The binder covers a mostly loop-built surface of the DUF551 domain-containing protein from Tissierella, where neighbouring valine and phenylalanine side chains lie among acidic residues and lysines. Every structure and binding outcome here comes from computational prediction rather than measurement.

Target sequence: MDIEKTIDELRYIKEYFHVDKGSLELAINILEKQLKDKWIPVSERLPNDTECNEFDDMHPNHRKFLCTIKIADYEPQIRVLFLSEVFGWKYGADDYNKYVIAWKPLPELYKEVN

Starting binder, a 121-residue nanobody: EVQLVESGGGLVQPGGSLRLSCAASGRTSGILIMGWFRQAPGKGRELVASISPSGSSKYYPDSVEGRFTISRDNAKRMVYLQMNSLRAEDTAVYYCAAEVPRKSGRNTVYWGQGTQVTVSS

Modelled complex:
Amino acid sequence: MDIEKTIDELRYIKEYFHVDKGSLELAINILEKQLKDKWIPVSERLPNDTECNEFDDMHPNHRKFLCTIKIADYEPQIRVLFLSEVFGWKYGADDYNKYVIAWKPLPELYKEVN
Amino acid sequence: EVQLVESGGGLVQPGGSLRLSCAASGRTSGILIMGWFRQAPGKGRELVASISPSGSSKYYPDSVEGRFTISRDNAKRMVYLQMNSLRAEDTAVYYCAAEVPRKSGRNTVYWGQGTQVTVSS
Repeated sequence: MDIEKTIDELRYIKEYFHVDKGSLELAINILEKQLKDKWIPVSERLPNDTECNEFDDMHPNHRKFLCTIKIADYEPQIRVLFLSEVFGWKYGADDYNKYVIAWKPLPELYKEVN
Repeated sequence: EVQLVESGGGLVQPGGSLRLSCAASGRTSGILIMGWFRQAPGKGRELVASISPSGSSKYYPDSVEGRFTISRDNAKRMVYLQMNSLRAEDTAVYYCAAEVPRKSGRNTVYWGQGTQVTVSS
């Protein structure tokens, strides 16, 4: 059973059964967040303009993404890479276009407590 | 401001070779990511080679790898594309591009006017 189907079943239960709707809504929200937090193969698509601007253009994380990279004979790794405006994936000065197999948005920053 | 001027395009037979040149001028330092794109009639621009500012990192898509070689001479502010074993499908307008890295992540992109490469069958 996949996450989308699980969400649909939980929503059906929430709508039509006498259950604690607060706890069920929390569970649905957690699953919806997990559904949206998945790897996207580069063969499927690259980040669009909205995803590239998740952090504004003055922020150090602008156009940066979590990437799964595969360099021949080595185990896959996760790295943060910059998506250049026109030249594809970069790690520092180095071209990583042949190594990146999947990407996803960076997580939200940790928020400090005042 | 950066200005890019391509040269070296022309008509060549299949299996032949051409060398494209891109001269960069303007107020920017020599720290540019540079590369070549091509655009055939009715198609979008596609990346065919890129080179890091130092020249130490290069990229080619599978369609040209082994046939095209990018290089740069930073003292002369030049980038070159050596194209060997040319095929009819390489016929396109070739554009030089430069991307100026910024510490905030916002980069500026500059394009040349393009140079025509025709590989006649």

Numbering runs sequentially along each chain, without an antibody scheme. At the start, binder Ile33, Phe37, Leu47, Ser50 and Glu99 gather around target Phe87. CDR2 and the framework after it follow the target loop from Asp94 to Lys98, while CDR3 reaches target Asp57 and Met58. Each round changes the best design so far, the incumbent, and is compared with it.

## Round 1: position 50

With threonine in place of Ser50 in CDR2, predicted affinity declines. The serine rests against target Phe87, whereas the variant cannot be placed on the target with confidence. Threonine keeps the hydroxyl but adds a methyl branch, which may crowd the aromatic ring. Serine stays.

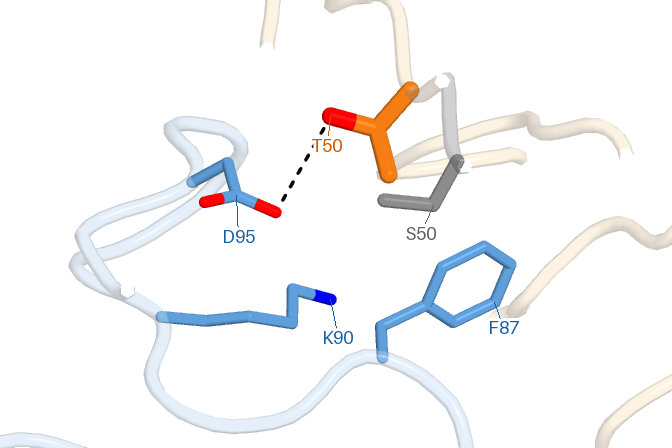
Threonine (orange) in place of binder Ser50 (gray), with target Phe87, Lys90 and Asp95 in blue. Only one of the repeated predictions is pictured each time, with dashes for its possible hydrogen bonds; the text counts only contacts that most of the models share.

## Round 2: position 106

Should the binder carry proline in place of Arg106, its affinity is expected to fall. This CDR3 arginine lies against target Asp57, and no reliable complex emerges with proline. Losing a positive charge near acidic residues could be responsible, as could constraining the loop backbone. The change is dropped.

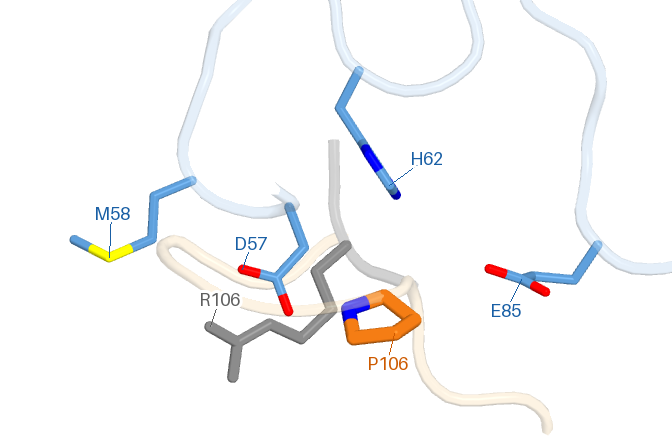
Proline in place of binder Arg106, with target Asp57, Met58, His62 and Glu85.

## Round 3: position 99

With asparagine in place of Glu99 in CDR3, the modelled interface binds far worse. The glutamate hydrogen-bonds to target Ser84 and the backbone of Glu85 and Val86, and also contacts Phe87. Asparagine is shorter and neutral, so it probably cannot reproduce that network. The variant's placement is uncertain, and glutamate remains.

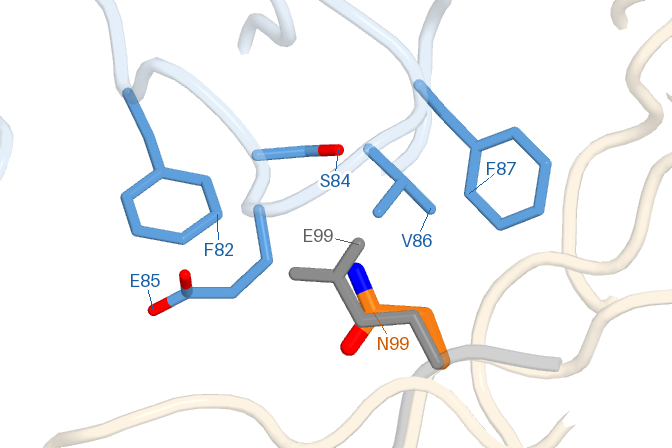
Asparagine in place of binder Glu99, overlaid on the earlier pose, with target Ser84 through Phe87.

## Round 4: position 99

Glutamine in place of Glu99 is predicted to be strongly unfavorable. It matches glutamate's reach, yet again gives no dependable binding arrangement, so length alone is insufficient. The likely requirement is the carboxylate, whose charged oxygens suit backbone NH groups such as those of target Glu85 and Val86. The incumbent stands.

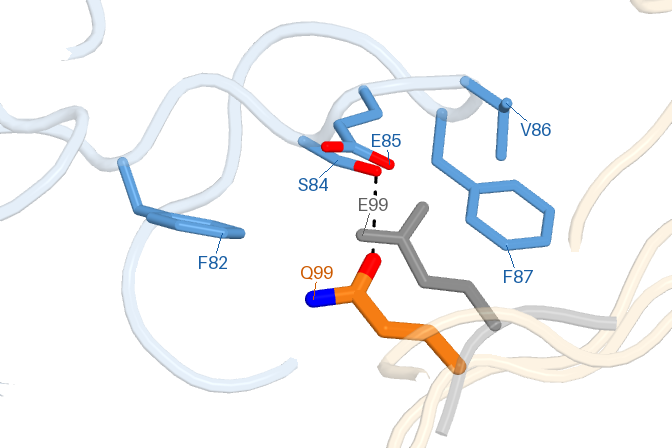
Glutamine in place of binder Glu99, with target Phe82 and Ser84 through Phe87.

## Round 5: positions 59, 106 and 107

Isoleucine in place of Tyr59, lysine in place of Arg106 and glutamine in place of Asn107 are evaluated together, and the computed call is strongly unfavorable. The CDR2 tyrosine spans target Asp95, Asn97 and Lys98. In CDR3, the arginine meets target Asp57 and the asparagine grazes Phe82 and Glu85. The variant yields no trustworthy complex, and no single change can be blamed. All are discarded.

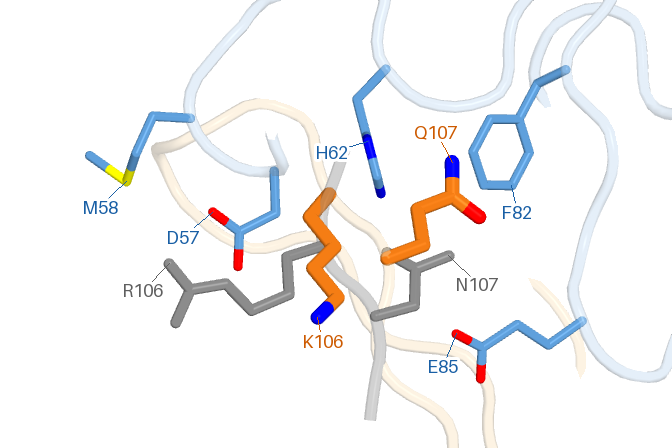
Lysine and glutamine in place of binder Arg106 and Asn107, with target Asp57, Phe82 and Glu85.

## Round 6: position 97

With glycine in place of Ala97 in CDR3, predicted affinity holds about steady. Either residue only brushes target Phe87. Elsewhere, binder Ser52 and Pro53 gain contact with target Ala93, while binder Glu99 loses its packing against Ser84 and Glu85 and its bond to the Glu85 backbone. These shifts may cancel out, and alanine is retained.

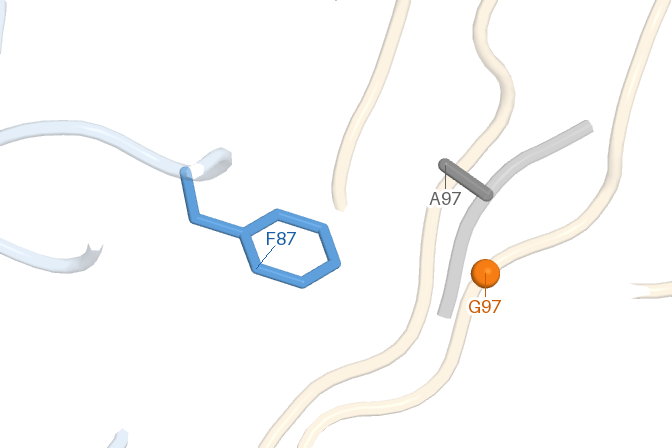
Glycine in place of binder Ala97, with target Phe87.

## Round 7: position 106

Should the binder carry histidine in place of Arg106, its modelled affinity falls. The arginine's contact with target Asp57 gives way to an uncertain pose. Histidine is shorter and mostly uncharged at neutral pH, so this result, like proline's, suggests that reach or positive charge matters here. Arginine stays.

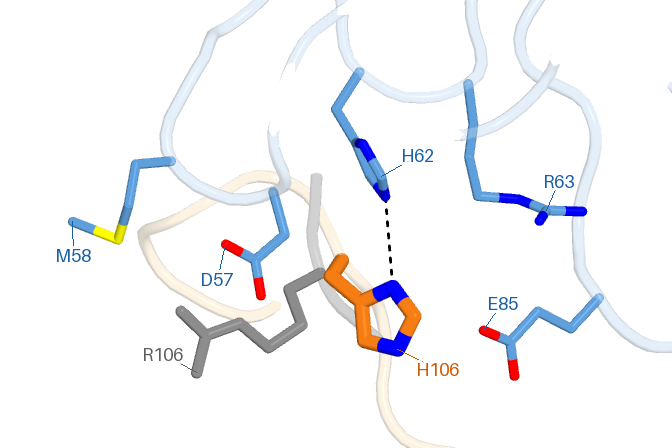
Histidine in place of binder Arg106, with target Asp57, Arg63 and Glu85.

## Round 8: position 57

With arginine in place of Ser57 in CDR2, the interface is predicted to bind far worse. The serine sits against target Asp94 and hydrogen-bonds to the Asp95 backbone. Although arginine complements those acids in charge, the variant finds no convincing fit, perhaps because a close backbone approach needs a small side chain. The change is rejected.

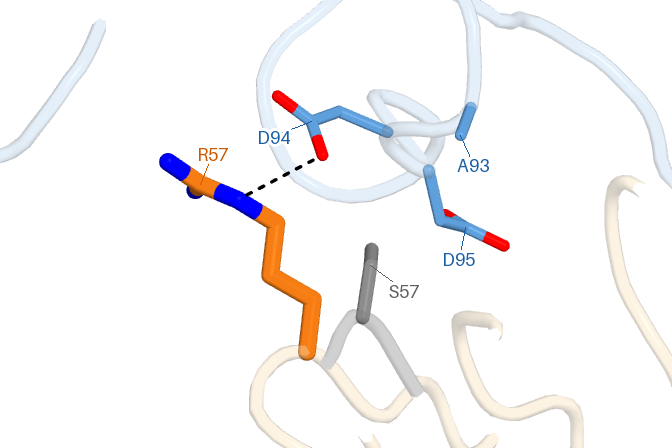
Arginine in place of binder Ser57, with target Ala93, Asp94 and Asp95.

## Round 9: position 105

Arginine in place of Gly105 in CDR3 is computed to be favorable. Glycine scarcely reaches target Asp57, whereas arginine lies against Met58, and neighbouring binder Arg106 gains contact with target Glu85. The long side chain plausibly supplies packing surface for the methionine, with a charge suited to the acidic surroundings. This variant becomes the incumbent.

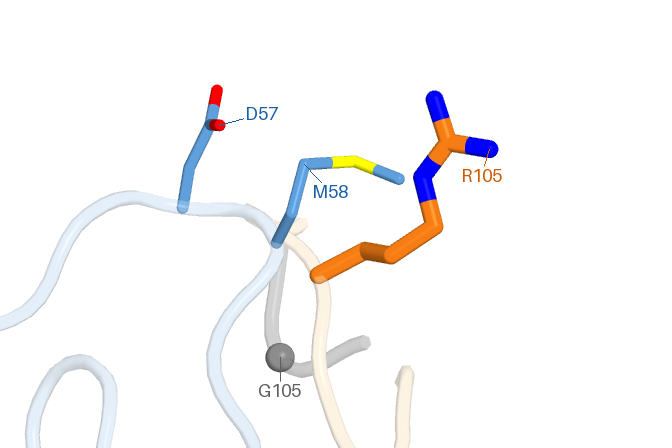
Arginine in place of binder Gly105, with target Asp57 and Met58.

## Round 10: positions 35, 57 and 104

Arginine in place of Gly35, threonine in place of Ser57 and asparagine in place of Ser104 are assessed together, and the prediction is strongly unfavorable. In the incumbent, the CDR1 glycine skims target Phe87, binder Ser57 bonds to the target Asp95 backbone, and the CDR3 serine lightly touches target Asp57, Met58 and His59. The variant cannot be positioned reliably. Crowding near Phe87 is one possibility, but the changes are not separated, and none is kept.

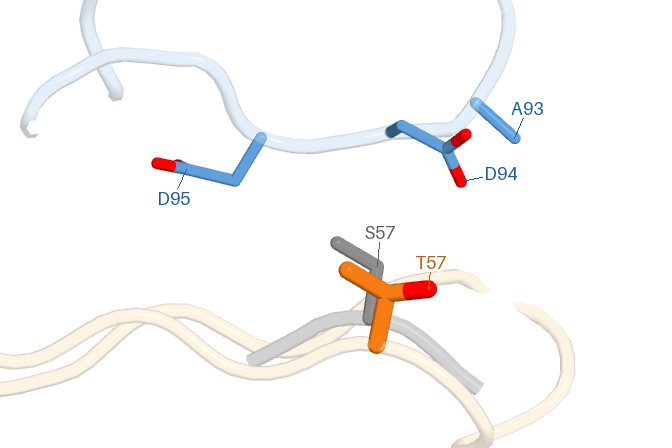
Threonine in place of binder Ser57, overlaid on the earlier pose, with target Ala93 through Asp95.

## Round 11: position 52

With asparagine in place of Ser52 in CDR2, predicted affinity improves. Serine's marginal touch on target Ala93 becomes proper packing. The somewhat longer side chain seems to close a gap while staying polar enough for this aspartate-bearing loop. Asn52 joins Arg105 in the incumbent.

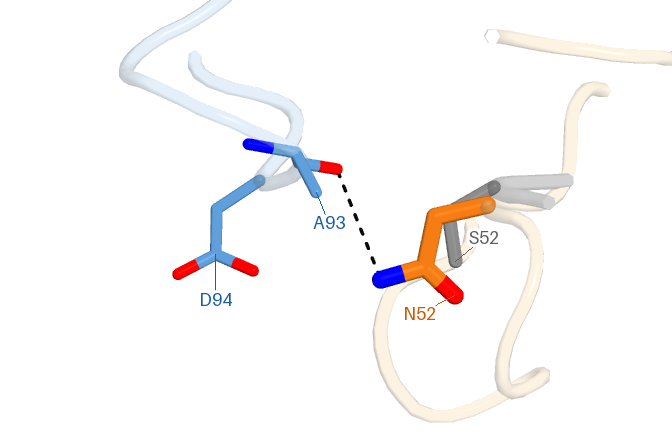
Asparagine in place of binder Ser52, with target Ala93 and Asp94.

## Round 12: position 105

Should the binder carry lysine in place of Arg105, its affinity is expected to stay about the same. In the current model the arginine only grazes target Asp57, and lysine does likewise. A long, positive side chain may be enough here, with no special need for arginine's guanidinium group. The incumbent keeps arginine.

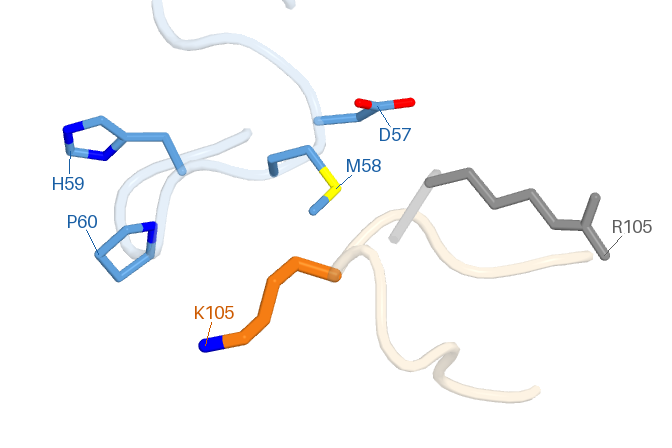
Lysine in place of binder Arg105, the old binder overlaid on the new pose, with target Asp57 through Pro60.

## Round 13: position 35

With methionine in place of Gly35, the computed interface binds far worse. Glycine lies just within reach of target Phe87, and methionine leaves the complex poorly defined. A hydrophobic side chain would normally suit a phenylalanine, so the likelier problem is space, consistent with the earlier combination containing arginine here. Glycine remains.

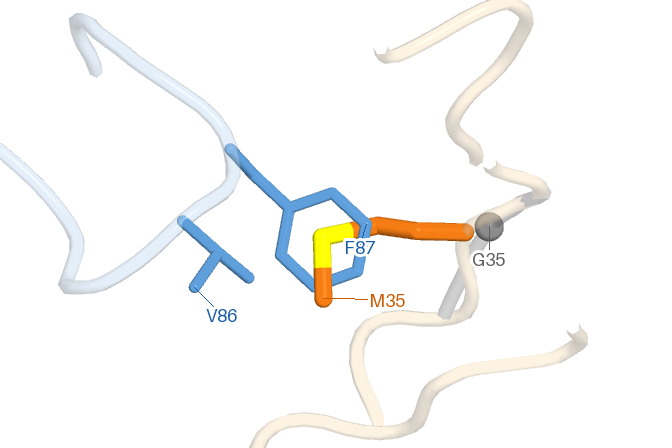
Methionine in place of binder Gly35, overlaid on the earlier pose, with target Val86 and Phe87.

## Round 14: position 33

Tryptophan in place of Ile33 in CDR1 is predicted to favor binding. Isoleucine contacts target Phe87 and Lys90. Tryptophan keeps both, extends to Phe82, Ser84 and Ala93, and hydrogen-bonds to the Ala93 backbone. Its broad indole ring probably suits this partly aromatic patch because it offers both a packing face and an NH donor. The change is carried forward.

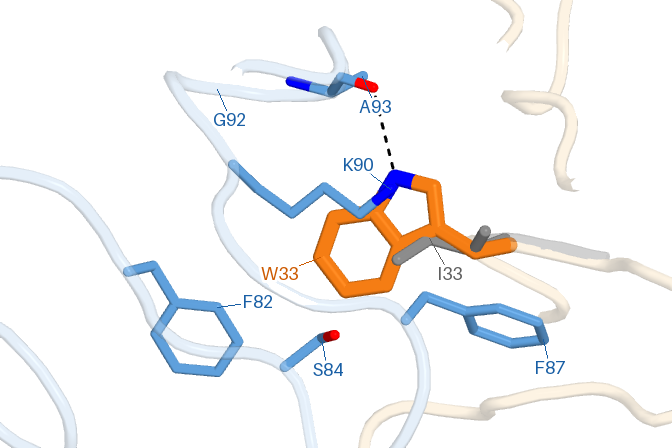
Tryptophan in place of binder Ile33, with target Phe82, Ser84, Phe87, Lys90 and Ala93.

## Round 15: position 34

Glutamine in place of Met34 in CDR1 is evaluated, and the computed call is neutral. Both residues make only glancing contact with target Phe87. Binder Trp33 loses its packing against target Ala93, and binder Asn52 loses a hydrogen bond to target Asp94, apparently at little cost. The incumbent is unchanged.

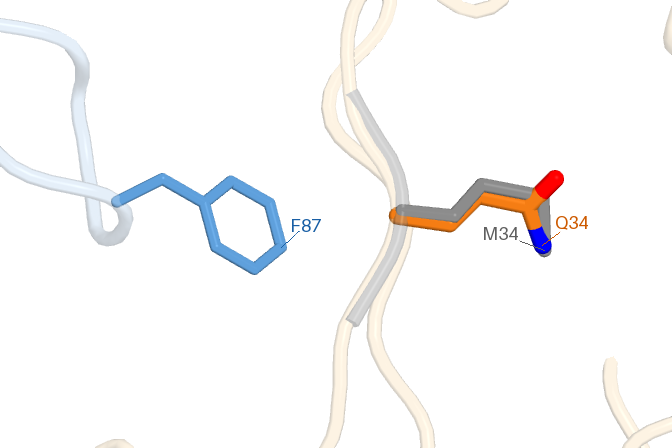
Glutamine in place of binder Met34, with target Phe87.

## Round 16: position 59

With asparagine in place of Tyr59, modelled affinity declines. The tyrosine covers target Asp95, Asn97 and Lys98, while asparagine reaches only Asp95. The salt bridge from binder Asp62 to target Lys98 also disappears, as does a bond from the binder's Arg105 backbone to target Asp57. The large ring may help seat the binder along this loop, and it stays.

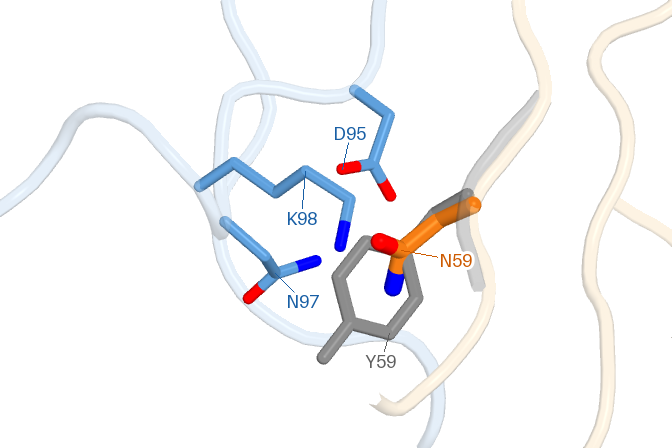
Asparagine in place of binder Tyr59, with target Asp95, Asn97 and Lys98.

## Round 17: positions 34, 53 and 101

Should the binder carry glutamine in place of Met34, serine in place of Pro53 and serine in place of Pro101, its predicted affinity rises. Position 34 still brushes target Phe87, position 53 in CDR2 gives up a faint touch on Ala93, and position 101 in CDR3 has no consistent contact either way.

Binder Asn52 gains a hydrogen bond to the target Ala93 backbone and loses its bond to Asp94. Also lost are binder Trp33's packing against Ala93 and binder Arg105's backbone bond to target Asp57. These contacts do not clearly explain the gain. Gln34 alone is neutral, which suggests a role for one or both serines, but neither is isolated. All three changes enter the incumbent.

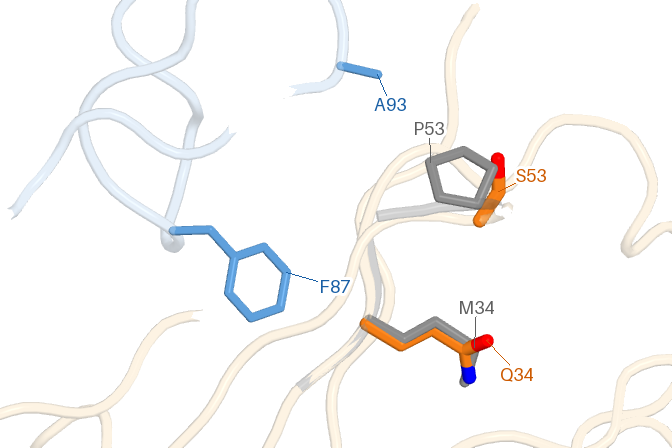
Glutamine and serine in place of binder Met34 and Pro53, with target Phe87 and Ala93.

## Round 18: position 56

With glycine in place of Ser56 in CDR2, the modelled interface binds much as before. Serine's slight contact with target Asp94 vanishes, and binder Asn52 stops packing against target Ala93. This peripheral hydroxyl appears to contribute little, and the change is not adopted.

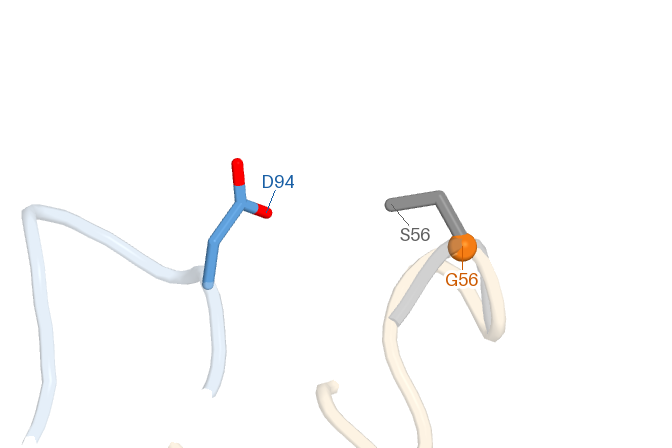
Glycine in place of binder Ser56, with target Asp94.

## Round 19: position 33

Valine in place of Trp33 is predicted to be unfavorable. Valine keeps target Phe87 but loses Phe82, Ser84, Lys90 and the Ala93 backbone bond. Binder Glu99 trades its contacts with target Glu85 for a bond to Ser84, binder Asn52 loses packing against target Ala93, and binder Trp111 picks up target Val86. Like isoleucine, valine seems too small to cover the patch. Tryptophan stays.

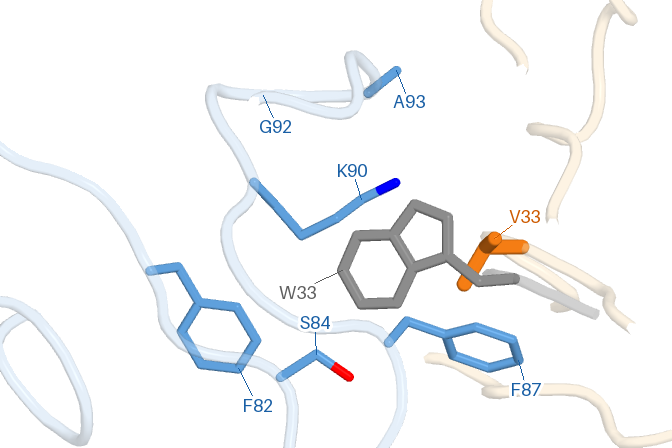
Valine in place of binder Trp33, with target Phe82, Ser84, Phe87, Lys90 and Ala93.

## What the predictions favor

The best design is the round 17 incumbent, carrying Trp33, Gln34, Asn52, Ser53, Ser101 and Arg105. It is predicted to bind far better than the start, with a confidently modelled interface.

Final sequence: EVQLVESGGGLVQPGGSLRLSCAASGRTSGILWQGWFRQAPGKGRELVASINSSGSSKYYPDSVEGRFTISRDNAKRMVYLQMNSLRAEDTAVYYCAAEVSRKSRRNTVYWGQGTQVTVSS

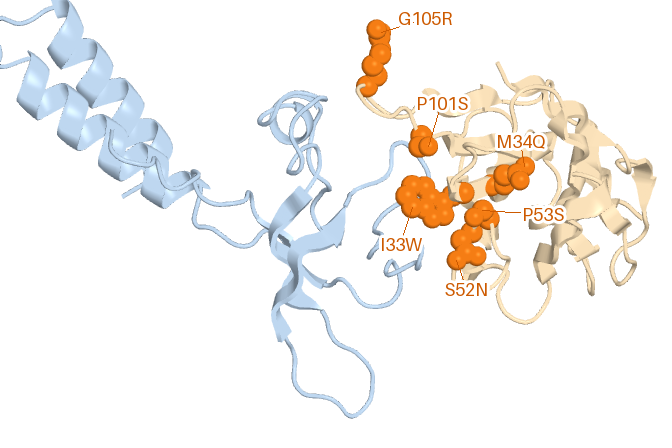
The whole final complex, target pale blue and binder pale orange, with side chains that differ from the start as orange spheres.

The predictions favor a hydrophobic cradle for target Phe87, made of binder Trp33, Phe37 and Leu47, with small Gly35 and Ser50 apparently leaving room. Beside it, they favor glutamate at binder position 99, bonding to the backbone of target Glu85 and Val86.

Along the target loop from Ala93 to Lys98, the preferred binder residues are compact, polar Asn52 and Ser57 and aromatic Tyr59. Binder Asp62 and Glu65 form salt bridges with target Lys98, though neither is varied. In CDR3, long positive side chains fare best at positions 105 and 106. In the final model, binder Arg106 forms a salt bridge with target Glu85 despite lying near target Arg63.

Binder positions 34, 56 and 97 tolerate the changes tried. The predictions argue against added bulk at 35, 50 or 57, smaller side chains at 33 or 59, proline or histidine at 106, and a neutral amide at 99.